Q: The target is a bacterial polymerase nucleotidyl transferase domain-containing protein, and the starting binder is an antibody Fv.
Target: MKKKLENIIDNLRELSPTLQKQFAVEAIELFGSYSRKENNSKSDLDLLVTFSKTPSLLKFIALENFLTDKIGVQVDLVMKDSLKPQLRSAILNSSFLI
Starting design, heavy then light chain: VH: QVQLQQSDAELVKPGASVKISCKASGYTFTGHLMHWAKQKPEQGLEWIGYIDPYNGDTKYNEKFKGKATLTADKSSSTAYMQLNSLTSEDSAVYFCKREYPFHWGQGTTLTVSS VL: DIQMTQSPASLSVSVGETVTITCRASENIYYQVAWYQQKQGKSPQLLVYAADRLGDGVPSRFSGSGSGTQYSLKINSLQSEDFGSYYCQHFLMNVHTFGGGTRLEIK

In silico complex, binder last:
């Protein structure tokens, strides 16, 4: 039986063409409690996103909602370019490229 | 076009230090980790470590702690690796390498000869 | 430390053949693998990243596959320019470990 993390990664990889085409997503990285295997049933799924073209706020929110709907876990979407310096190393040290 | 231009080959004596540069262009230098790798002639590749040019944070392969020191200069978009207390075991080609999508510098050959 | 065991160490094959090179990780690396080609005296060049994503400008005769601990690079219809060395590399948690390499020789 696949673990929950592996299922989430597989689903995200299957969505990759849609994310690229509909949302101009260049890359998705998984970080936070799921990447550290410290998640529980209440944990949000933390995703870093890189865009080929910076989206509007409405498009960004639409992407976050789309991912939440498709994955079945609340997604907290963060632009990689907007990471605060003091958080950056901890986040990048635990991230998975999807 | 992403380019990583490394400094020229070095011929040095045992016990010396050397500083190899890697000048980046074609992307936002502070947006990607910079890795370094070592390759001895006709041998495999070894990871040395990385620097985050955004904040100067580093991570090293334990084998290279004390041997290598990684730094970065945001203003010149240049990463540096200093190698100390050189021995013949340090003779190799050294590469800088940007994190994904991965791009490699052309390599810098270091020859340590008495 | 995650180890990468690459096989075979060398191959001698003819133009037009199909080649498969394999890397086994000592633990799950969650598709965090890249494949490189290196010609004599040159720097490595990216072929595949994230297990199955072809790098920009890489011929479609190259492909990657795998999951968990087992990953492969496949070269269909080998061309004379494909000889050289090939390396896998994991990049999980921004730690890099390279496979031992595969020297591909054209008969």
């Amino acid at each position: 039986m696949k673990k929950k993390l592996e299922n989430i990664i597989d689903n995200l990889r299957e969505l990759s063409p849609t994310l690229q085409k509909q949302f101009a997503v260049e890359a998705i990285e998984l970080f936070g409690s799921y990447s550290r295997k410290e998640n529980n049933s209440k944990s949000d799924l933390d995703l870093l996103v890189t865009f080929s073209k910076t989206p509007s706020l409405l498009k960004f929110i639409a992407l976050e909602n789309f991912l939440t709907d498709k994955i079945g876990v609340q997604v907290d979407l963060v632009m990689k370019d907007s990471l605060k310096p003091q958080l950056r190393s901890a986040i990048l040290n635990s991230s998975f490229l999807i | 076009q992403v380019q990583l231009q490394q400094s020229d080959a070095e011929l040095v004596k045992p016990g010396a230090s050397v500083k190899i540069s890697c000048k980046a262009s074609g992307y936002t230098f502070t947006g990607h980790l910079m890795h370094w790798a070592k390759q001895k002639p006709e041998q495999g590749l070894e990871w040395i470590g990385y620097i985050d040019p955004y904040n100067g944070d580093t991570k090293y392969n334990e084998k290279f702690k004390g041997k290598a020191t990684l730094t970065a200069d945001k203003s010149s978009s240049t990463a540096y690796m200093q190698l100390n207390s050189l021995t013949s075991e340090d003779s190799a080609v050294y590469f800088c390498k940007r994190e994904y999508p991965f791009h490699w510098g052309q390599g810098t050959t270091l020859t340590v000869s008495s | 430390d995650i180890q990468m065991t690459q096989s075979p160490a060398s191959l001698s094959v003819s133009v037009g053949e199909t080649v498969t090179i394999t890397c086994r990780a000592s633990e799950n690396i969650y598709y965090q693998v890249a494949w490189y080609q290196q010609k004599q005296g040159k720097s490595p060049q990216l072929l595949v990243y994230a297990a199955d994503r072809l790098g920009d400008g890489v011929p479609s005769r190259f492909s990657g596959s795998g999951s968990g601990t087992q990953y492969s690079l496949k070269i269909n219809s080998l061309q004379s320019e494909d000889f050289g060395s090939y390396y896998c590399q994991h990049f999980l948690m921004n730690v890099h470990t390279f496979g031992g390499g595969t020297r591909l020789e054209i008969k």
The structures and the binding outcomes discussed here are all computed predictions, not measurements. Residues are numbered sequentially along each chain, with H: for heavy and L: for light. The first variant combines mutations H:Y100→D in CDR-H3 and L:L92→M in CDR-L3. How does it compare with the start?

A: Predicted affinity is lower, so the start remains the working design. H:Y100 hydrogen-bonds target E29 and packs against target L97. H:D100 instead sits near E29, acid beside acid, and forms a salt bridge with target K80. That is no clear gain, because H:E99 loses its own salt bridge to K80. L:M92 still packs on target F96, as L:L92 did, while L:Y30 loses its hydrogen bond to target K37. Repulsion between H:D100 and E29 is a plausible reason for the drop, though the pair was tested together.

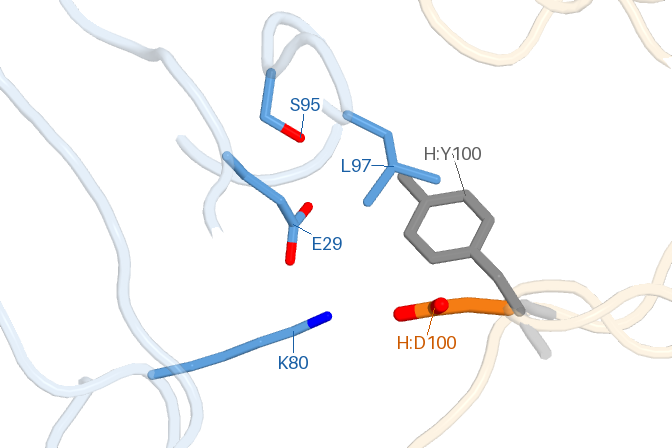
H:Y100→D near target E29, K80, S95 and L97, with the old side chain in gray, the new one in orange and target residues in blue. In every panel, a dashed line is a polar contact in that particular model; the text follows the consensus of the predictions, so the two can differ.

Q: The next variant has H:Y54→V in CDR-H2 and L:M93→F in CDR-L3. What happens?

A: It outperforms the start in silico and becomes the working design, so V54 and F93 are carried forward. H:Y54 lies across target P85 and R88; the smaller V54 keeps only R88. L:M93 touches target N93, S94 and F96, and L:F93 adds S95. There are losses too: H:Y50 gives up a hydrogen bond to target N93, and L:Y30 gives up its packing on target E6. The broad aromatic ring of F93 probably suits this stretch near the target's C-terminus, but the test doesn't separate its effect from that of V54.

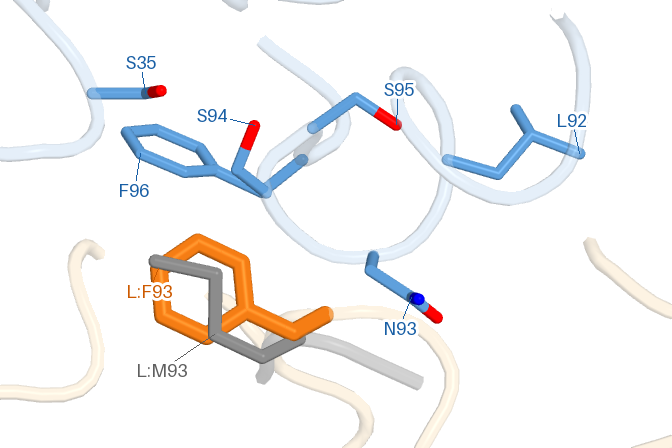
L:M93→F beside target S35, L92, N93, S94, S95 and F96.

Q: With V54 and F93 in place, H:N55→D in CDR-H2 is paired with L:A51→L in CDR-L2. Does that help?

A: No, this variant is computed to be unfavorable, and the working design stands. The side chain of H:N55 hydrogen-bonds the backbone of target P85, whereas D55 only grazes that residue. L:A51 has slight contact with target R13, and the larger L51 gains nothing there. L:Y49 does pick up packing on target L97. The likeliest cost is the lost bond at P85, where a neutral amide has been exchanged for a charged acid.

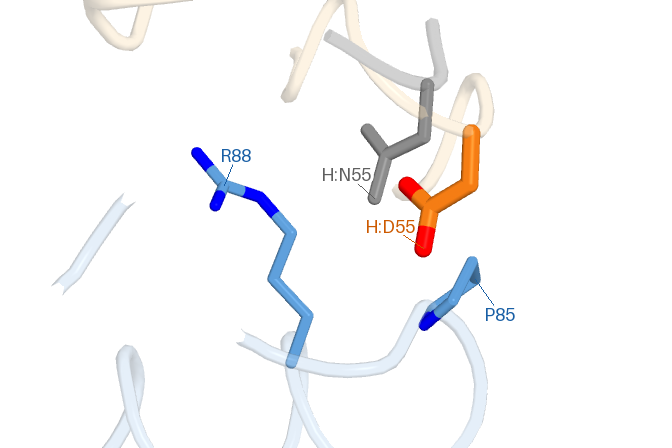
H:N55→D near target P85 and R88.

Q: Now H:Y100→F, which removes only the tyrosine's hydroxyl, comes with L:F93→M, a return to the original residue. How does the variant fare?

A: It is less likely to bind, by the model, and neither mutation is kept. H:F100 still packs on target L97 but no longer hydrogen-bonds E29. L:M93 keeps target N93, S94 and F96 and loses S95. Two contacts return, H:Y50 to target N93 by a hydrogen bond and L:Y30 to target E6 by packing, yet they don't rescue the prediction. Giving up the aromatic ring at L:93 may be part of the cost; how much belongs to H:F100 is unresolved.

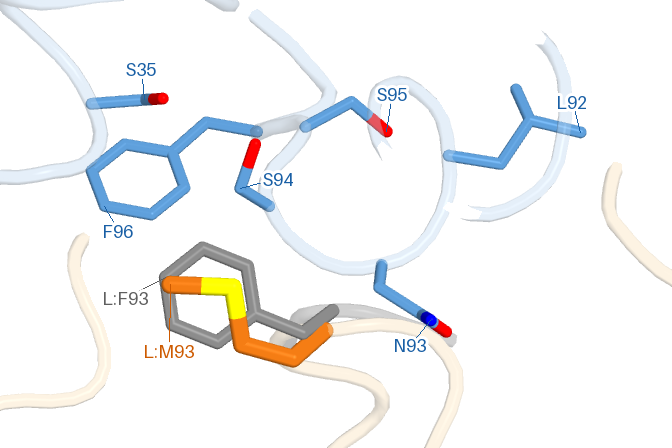
L:F93→M beside target S35, L92, N93, S94, S95 and F96.

Q: L:F93→M appears again, this time with H:D57→N in CDR-H2. Is the result any different?

A: This variant also underperforms in silico, and the working design is unchanged. H:D57 hydrogen-bonds target S89, and N57 keeps that bond while losing the negative charge. L:M93 again drops S95. Against that, H:Y50 regains its bond to target N93, H:Y100 adds packing on E29, and L:Y30 regains E6. Since the S89 bond survives, the loss of the ring at L:93 is a reasonable suspect, but the missing charge at H:57 could contribute.

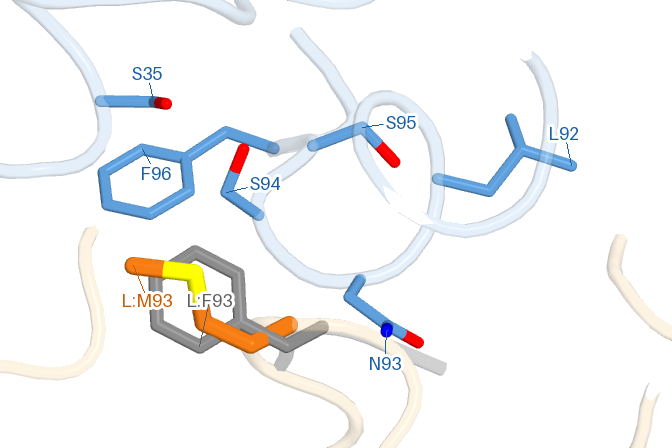
L:F93→M in the presence of H:D57→N, with target S35, L92, N93, S94, S95 and F96.

Q: The next variant places a large ring in CDR-H2, H:D52→W, and a longer polar side chain in CDR-L2, L:A50→Q. What is the prediction?

A: Predicted affinity is much lower, and both mutations are dropped. H:D52 forms a salt bridge with target R88; W52 packs on R88 and target L92 instead. L:Q50 keeps the backbone hydrogen bond that A50 makes to target R13, and adds packing on L97 and a side-chain bond to the backbone of target I98. L:F93 loses its contact with target N93. More contacts at L:50 therefore come with a far worse outcome, probably because R88 has lost its negatively charged partner.

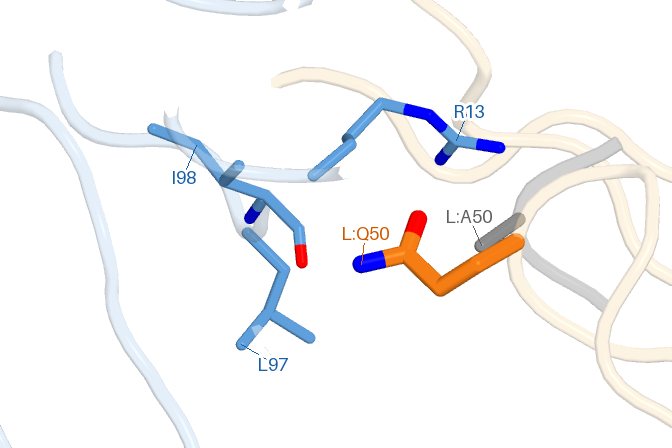
L:A50→Q near target R13, L97 and I98.

Q: Back at H:100, Y100→H is combined with L:Q32→N, a one-carbon shortening in CDR-L1. Where does this lead?

A: The variant is predicted to boost binding, and it becomes the new working design, now carrying H:V54, H:H100, L:N32 and L:F93. The contacts don't readily explain why. H:H100 has little contact with E29 or L97, where Y100 bonded one and packed on the other. L:N32 keeps the side-chain bond to the backbone of L97 and the packing on L97, but gives up F96. L:Y49 gains packing on L97, and L:Y30 loses packing on K37. Perhaps the shorter N32 simply fits better; the two mutations aren't separated.

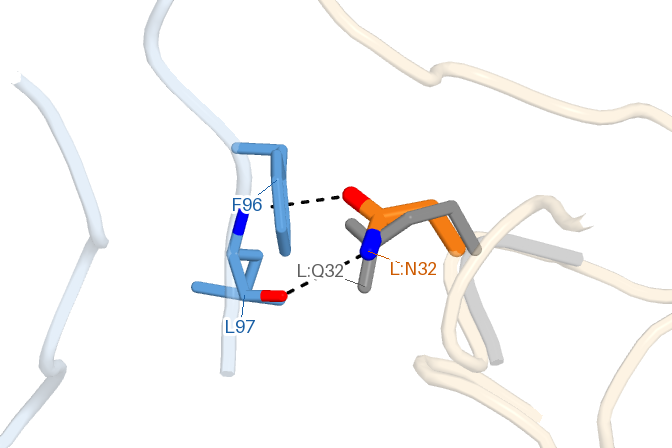
L:Q32→N near target F96 and L97.

Q: Two CDR-H2 acids are now neutralized together, H:D52→N and H:D57→S. Can polar side chains replace them?

A: Not according to the model: predicted affinity falls sharply, and the working design stays. H:D52 gives up its salt bridge to R88. N52 instead packs on target S89, bonds its backbone and hydrogen-bonds target N93. H:S57 switches its bond from S89 to N93. Around them, H:N55 leaves P85 for S89, H:K59 loses its bond to N93, L:Y30 gains E6 and L:F93 gains S35. The new polar contacts apparently don't make up for the lost negative charge facing R88.

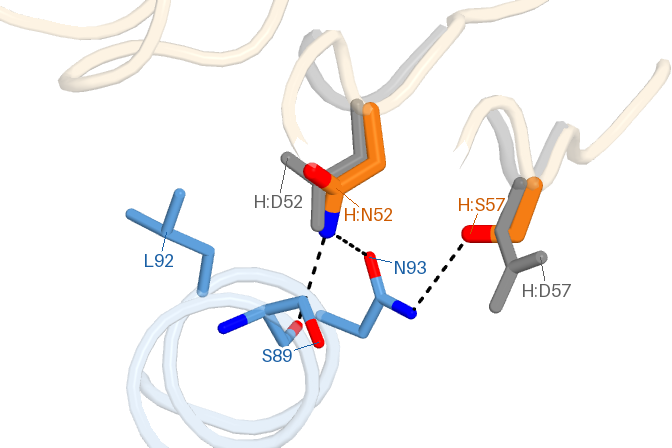
H:D52→N and H:D57→S near target S89, L92 and N93, with the old binder laid onto the new pose.

Q: On the light chain, L:N28→D in CDR-L1 joins L:F93→N in CDR-L3. What does this do?

A: It is predicted to diminish binding, so N28 and F93 remain. L:N28 hydrogen-bonds target E6, while D28 places a second acid close to it. L:N93 still packs on target N93 and S94 and bonds the backbone of S94 and S95, with an added backbone-to-backbone bond at S95, but its contact with F96 is gone. The likely problem is like charge at E6, with the loss of the ring at L:93 as a possible second cost.

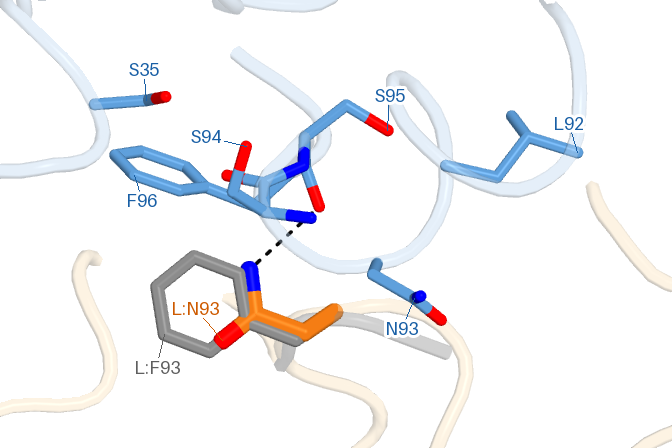
L:F93→N beside target S35, L92, N93, S94, S95 and F96.

Q: What if L:Y30 in CDR-L1 is cut back to alanine, Y30→A, while L:F91 in CDR-L3 gains a hydroxyl, F91→Y?

A: The model rates this variant less likely to bind, and it isn't adopted. L:Y30 packs on target L5, I9 and F96 and hydrogen-bonds K37; A30 keeps only F96. L:Y91 still packs on L97, just as F91 does. Nearby, L:N28 loses its bond to E6, and L:N32 and L:Y49 lose their packing on L97. Alanine is probably too small to fill the space of the tyrosine ring.

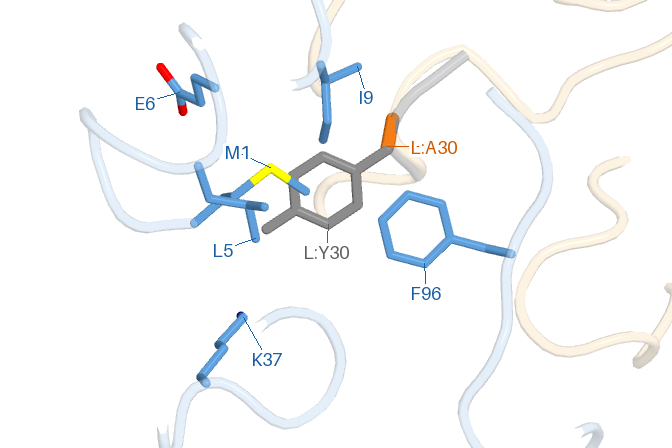
L:Y30→A near target M1, L5, E6, I9, K37 and F96.

Q: The next pair is H:Y50→L in CDR-H2 and L:R53→N in CDR-L2. L:R53 sits close to target R13, so does removing its charge pay off?

A: The computed result is unfavorable, and the working design holds. L:R53 does sit near a like charge, but its side chain also hydrogen-bonds the backbone of I98, and N53 has no lasting contact with the target. H:Y50 only brushes target L92 and N93, and L50 loses even that. L:N32 also loses its packing on L97. The shorter side chain at L:53 probably gives up a useful bond, though H:L50 may share the blame.

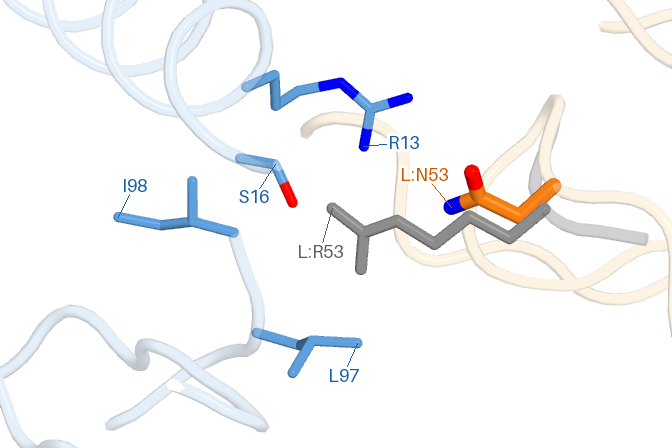
L:R53→N near target R13, S16, L97 and I98.

Q: Two conservative mutations follow: H:D57→E, which keeps the acid, and L:F93→Y, which keeps the ring. Does either character matter?

A: Predicted affinity is about the same, so there is no gain to carry forward. H:E57 keeps the hydrogen bond to S89. L:Y93 packs on S94 and F96 but drops target N93 and S95. The near-even result fits the idea that negative charge at H:57 and an aromatic ring at L:93 are what count, although two opposing small effects could also cancel.

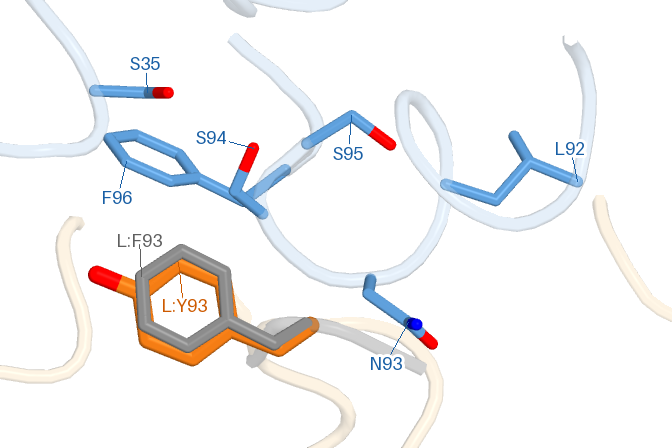
L:F93→Y beside target S35, L92, N93, S94, S95 and F96.

Q: H:V54→Y now restores the original CDR-H2 residue, alongside L:F93→R. How does that compare?

A: It underperforms the working design in silico, so V54 and F93 stay. H:Y54 packs on P85 and R88, the same two residues V54 touches. L:R93 bonds the backbone of S35 and packs on S94, losing target N93, S95 and F96. H:Y50 regains its bond to N93 and L:Y30 regains E6, while H:N55 loses packing on P85 and H:K59 loses its bond to N93. A charged, flexible arginine seems a poor replacement for the ring at L:93, though H:Y54 isn't cleared.

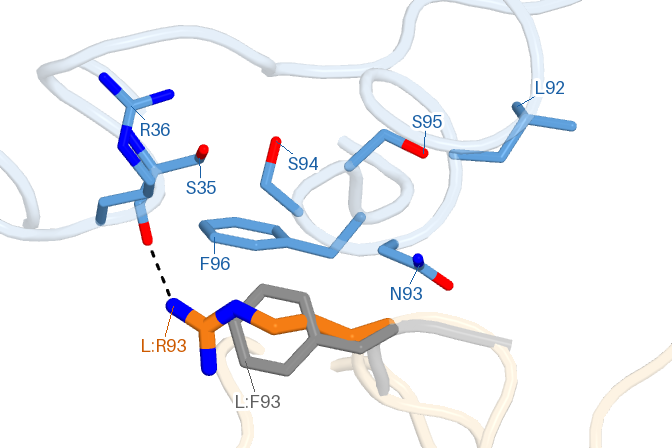
L:F93→R beside target S35, R36, L92, N93, S94, S95 and F96.

Q: What about reversing the charge at H:57, D57→K, while L:N32→Q returns the original glutamine?

A: This is computed to be strongly unfavorable, and both mutations are rejected. H:K57 hardly meets S89, so the bond made by D57 is gone. L:Q32 keeps its bond and packing at L97 and even adds F96. H:Y50 gains a bond to N93 and H:N55 one to S89, but H:N55 loses packing on P85 and H:K59 loses N93. A positive charge probably suits this R88-containing patch badly; the share due to Q32 is unknown.

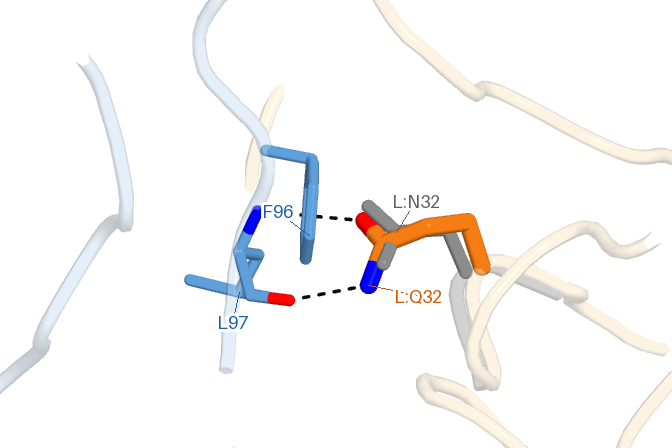
L:N32→Q near target F96 and L97.

Q: The next variant undoes both light-chain changes at once, L:N32→Q and L:F93→M, and leaves H:V54 and H:H100 alone. What does that show?

A: Predicted affinity drops a long way, so the working design keeps N32 and F93. L:Q32 again holds L97 and adds F96, while L:M93 is left with S94 and F96, losing target N93 and S95. L:Y30 gains E6, and H:K59 loses its bond to N93. With the heavy chain unchanged, the result credits N32 and F93 as a pair. Less ring surface at L:93 may explain part of it, but contacts alone don't show why Q32 would be worse.

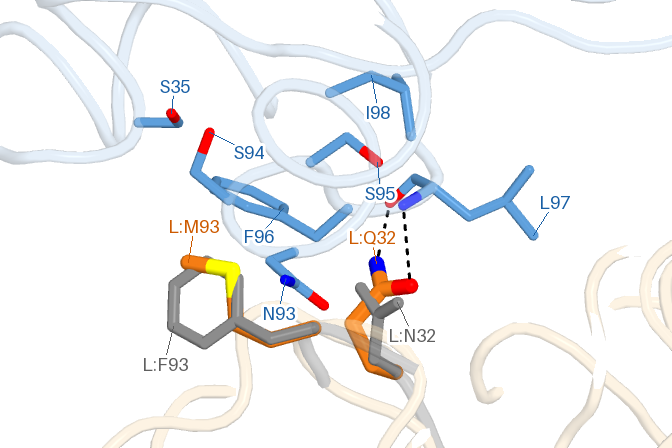
L:N32→Q and L:F93→M near target S35, N93, S94, S95, F96, L97 and I98.

Q: Two polar light-chain residues now become greasy: L:Y31→L in CDR-L1 and L:D52→I in CDR-L2. Is that tolerated?

A: By the model it is not; binding is predicted to be far weaker, and the working design stays. L:Y31 packs on target I9, D10 and R13 and hydrogen-bonds D10, whereas L31 keeps only the packing on R13. L:D52 forms a salt bridge with R13, and I52 makes no steady contact. Across the interface, H:D57 loses its bond to S89. Hydrophobic side chains can't replace the polar and charged partners that D10 and R13 have here, which probably accounts for much of the loss.

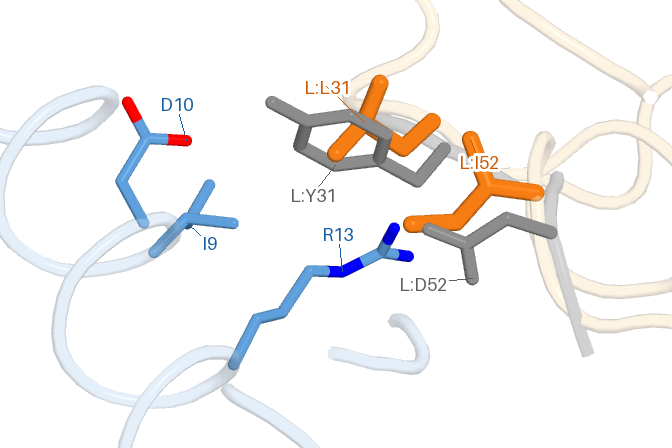
L:Y31→L and L:D52→I near target I9, D10 and R13.

Q: H:H100→R could reach target E29, and it is paired with L:R53→Y. Does the new charge help?

A: The variant is predicted to diminish binding, so H100 and R53 remain. H:R100 does form a salt bridge with E29 and packs on L97, but it also sits near K80, another positive charge. L:Y53 merely skims target S16 and loses the bond to the backbone of I98. The gain at E29 may be offset by crowding charge against K80 and by the loss at L:53.

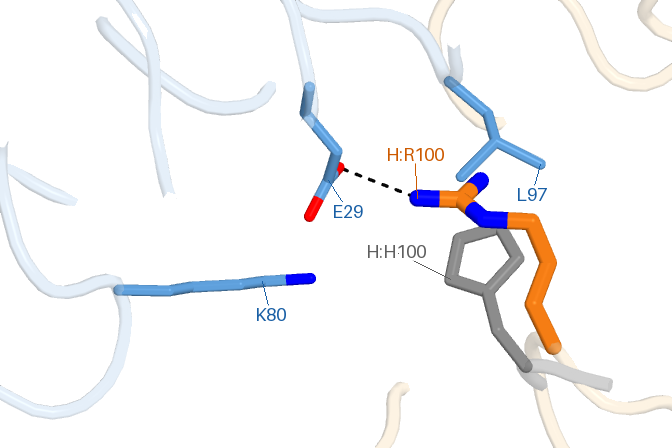
H:H100→R near target E29, K80 and L97.

Q: The next variant has H:K59→H in CDR-H2 and L:R53→L in CDR-L2. How does it do?

A: Its predicted affinity is lower than the working design's, and neither mutation is kept. H:K59 hydrogen-bonds target N93, while H59 scarcely reaches it. L:L53 makes no steady contact, so the bond to the backbone of I98 disappears. H:Y50 gains a bond to N93, but H:N55 loses packing on P85 and L:F93 loses N93. Leucine has no polar group to replace arginine's bond, a likely part of the cost.

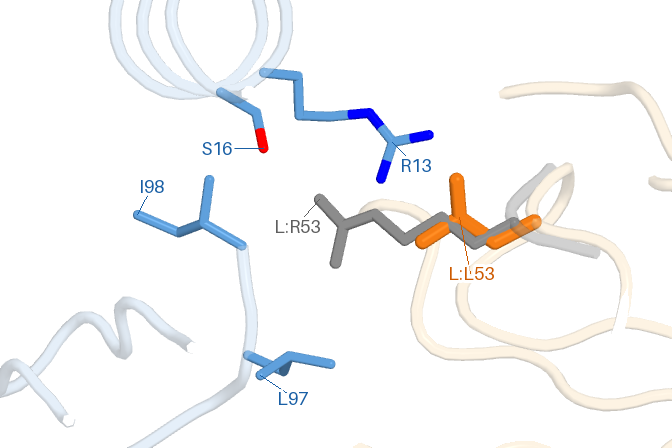
L:R53→L near target R13, S16, L97 and I98.

Q: Which design is best overall?

A: The best is the working design with H:Y54→V, H:Y100→H, L:Q32→N and L:M93→F. Its predicted affinity is far higher than the start's.
Final design, heavy then light chain: VH: QVQLQQSDAELVKPGASVKISCKASGYTFTGHLMHWAKQKPEQGLEWIGYIDPVNGDTKYNEKFKGKATLTADKSSSTAYMQLNSLTSEDSAVYFCKREHPFHWGQGTTLTVSS VL: DIQMTQSPASLSVSVGETVTITCRASENIYYNVAWYQQKQGKSPQLLVYAADRLGDGVPSRFSGSGSGTQYSLKINSLQSEDFGSYYCQHFLFNVHTFGGGTRLEIK

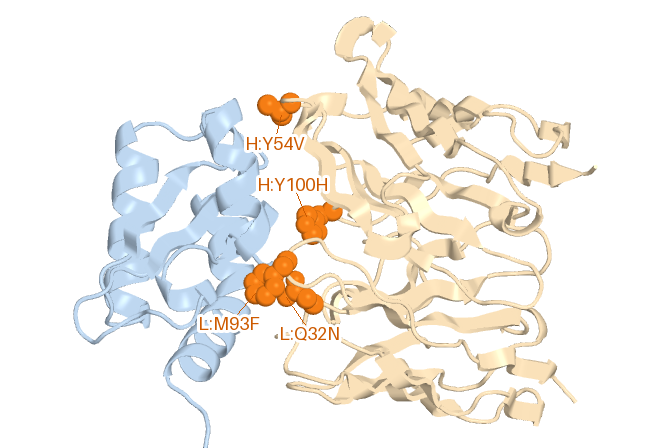
The whole final complex, with the target in pale blue, the binder in pale orange and the side chains that differ from the start as orange spheres.

Q: What, then, does this target want from a binder?

A: The predictions favor acids in CDR-H2 facing the R88 and S89 patch. H:D52 pairs with R88, and both variants that replace it fall far behind. At H:57, aspartate or glutamate looks suitable, while lysine is best avoided. H:N55 and H:K59 add polar contacts at P85 and N93, each supported by one paired test.

On the light chain, the predictions favor an aromatic residue at L:93 against the target's C-terminal stretch. Phenylalanine and tyrosine hold up; methionine, asparagine and arginine come only with worse results. L:N32 is favored over glutamine, most clearly in combination with F93. L:Y30 needs bulk and a polar end for L5, I9, F96 and K37, and L:N28 should stay neutral beside E6. L:Y31 and L:D52 should keep their polar and acidic character for D10 and R13. L:R53 is worth keeping for its bond at I98, since asparagine, tyrosine and leucine all appear in weaker predictions.

H:100 is less clear: histidine is favored despite few contacts, and an acid near E29 looks unwise. Adding contacts is no guide by itself, as L:Q50 and H:R100 show. Nearly all these mutations were tested in pairs, so each single-position lesson remains provisional.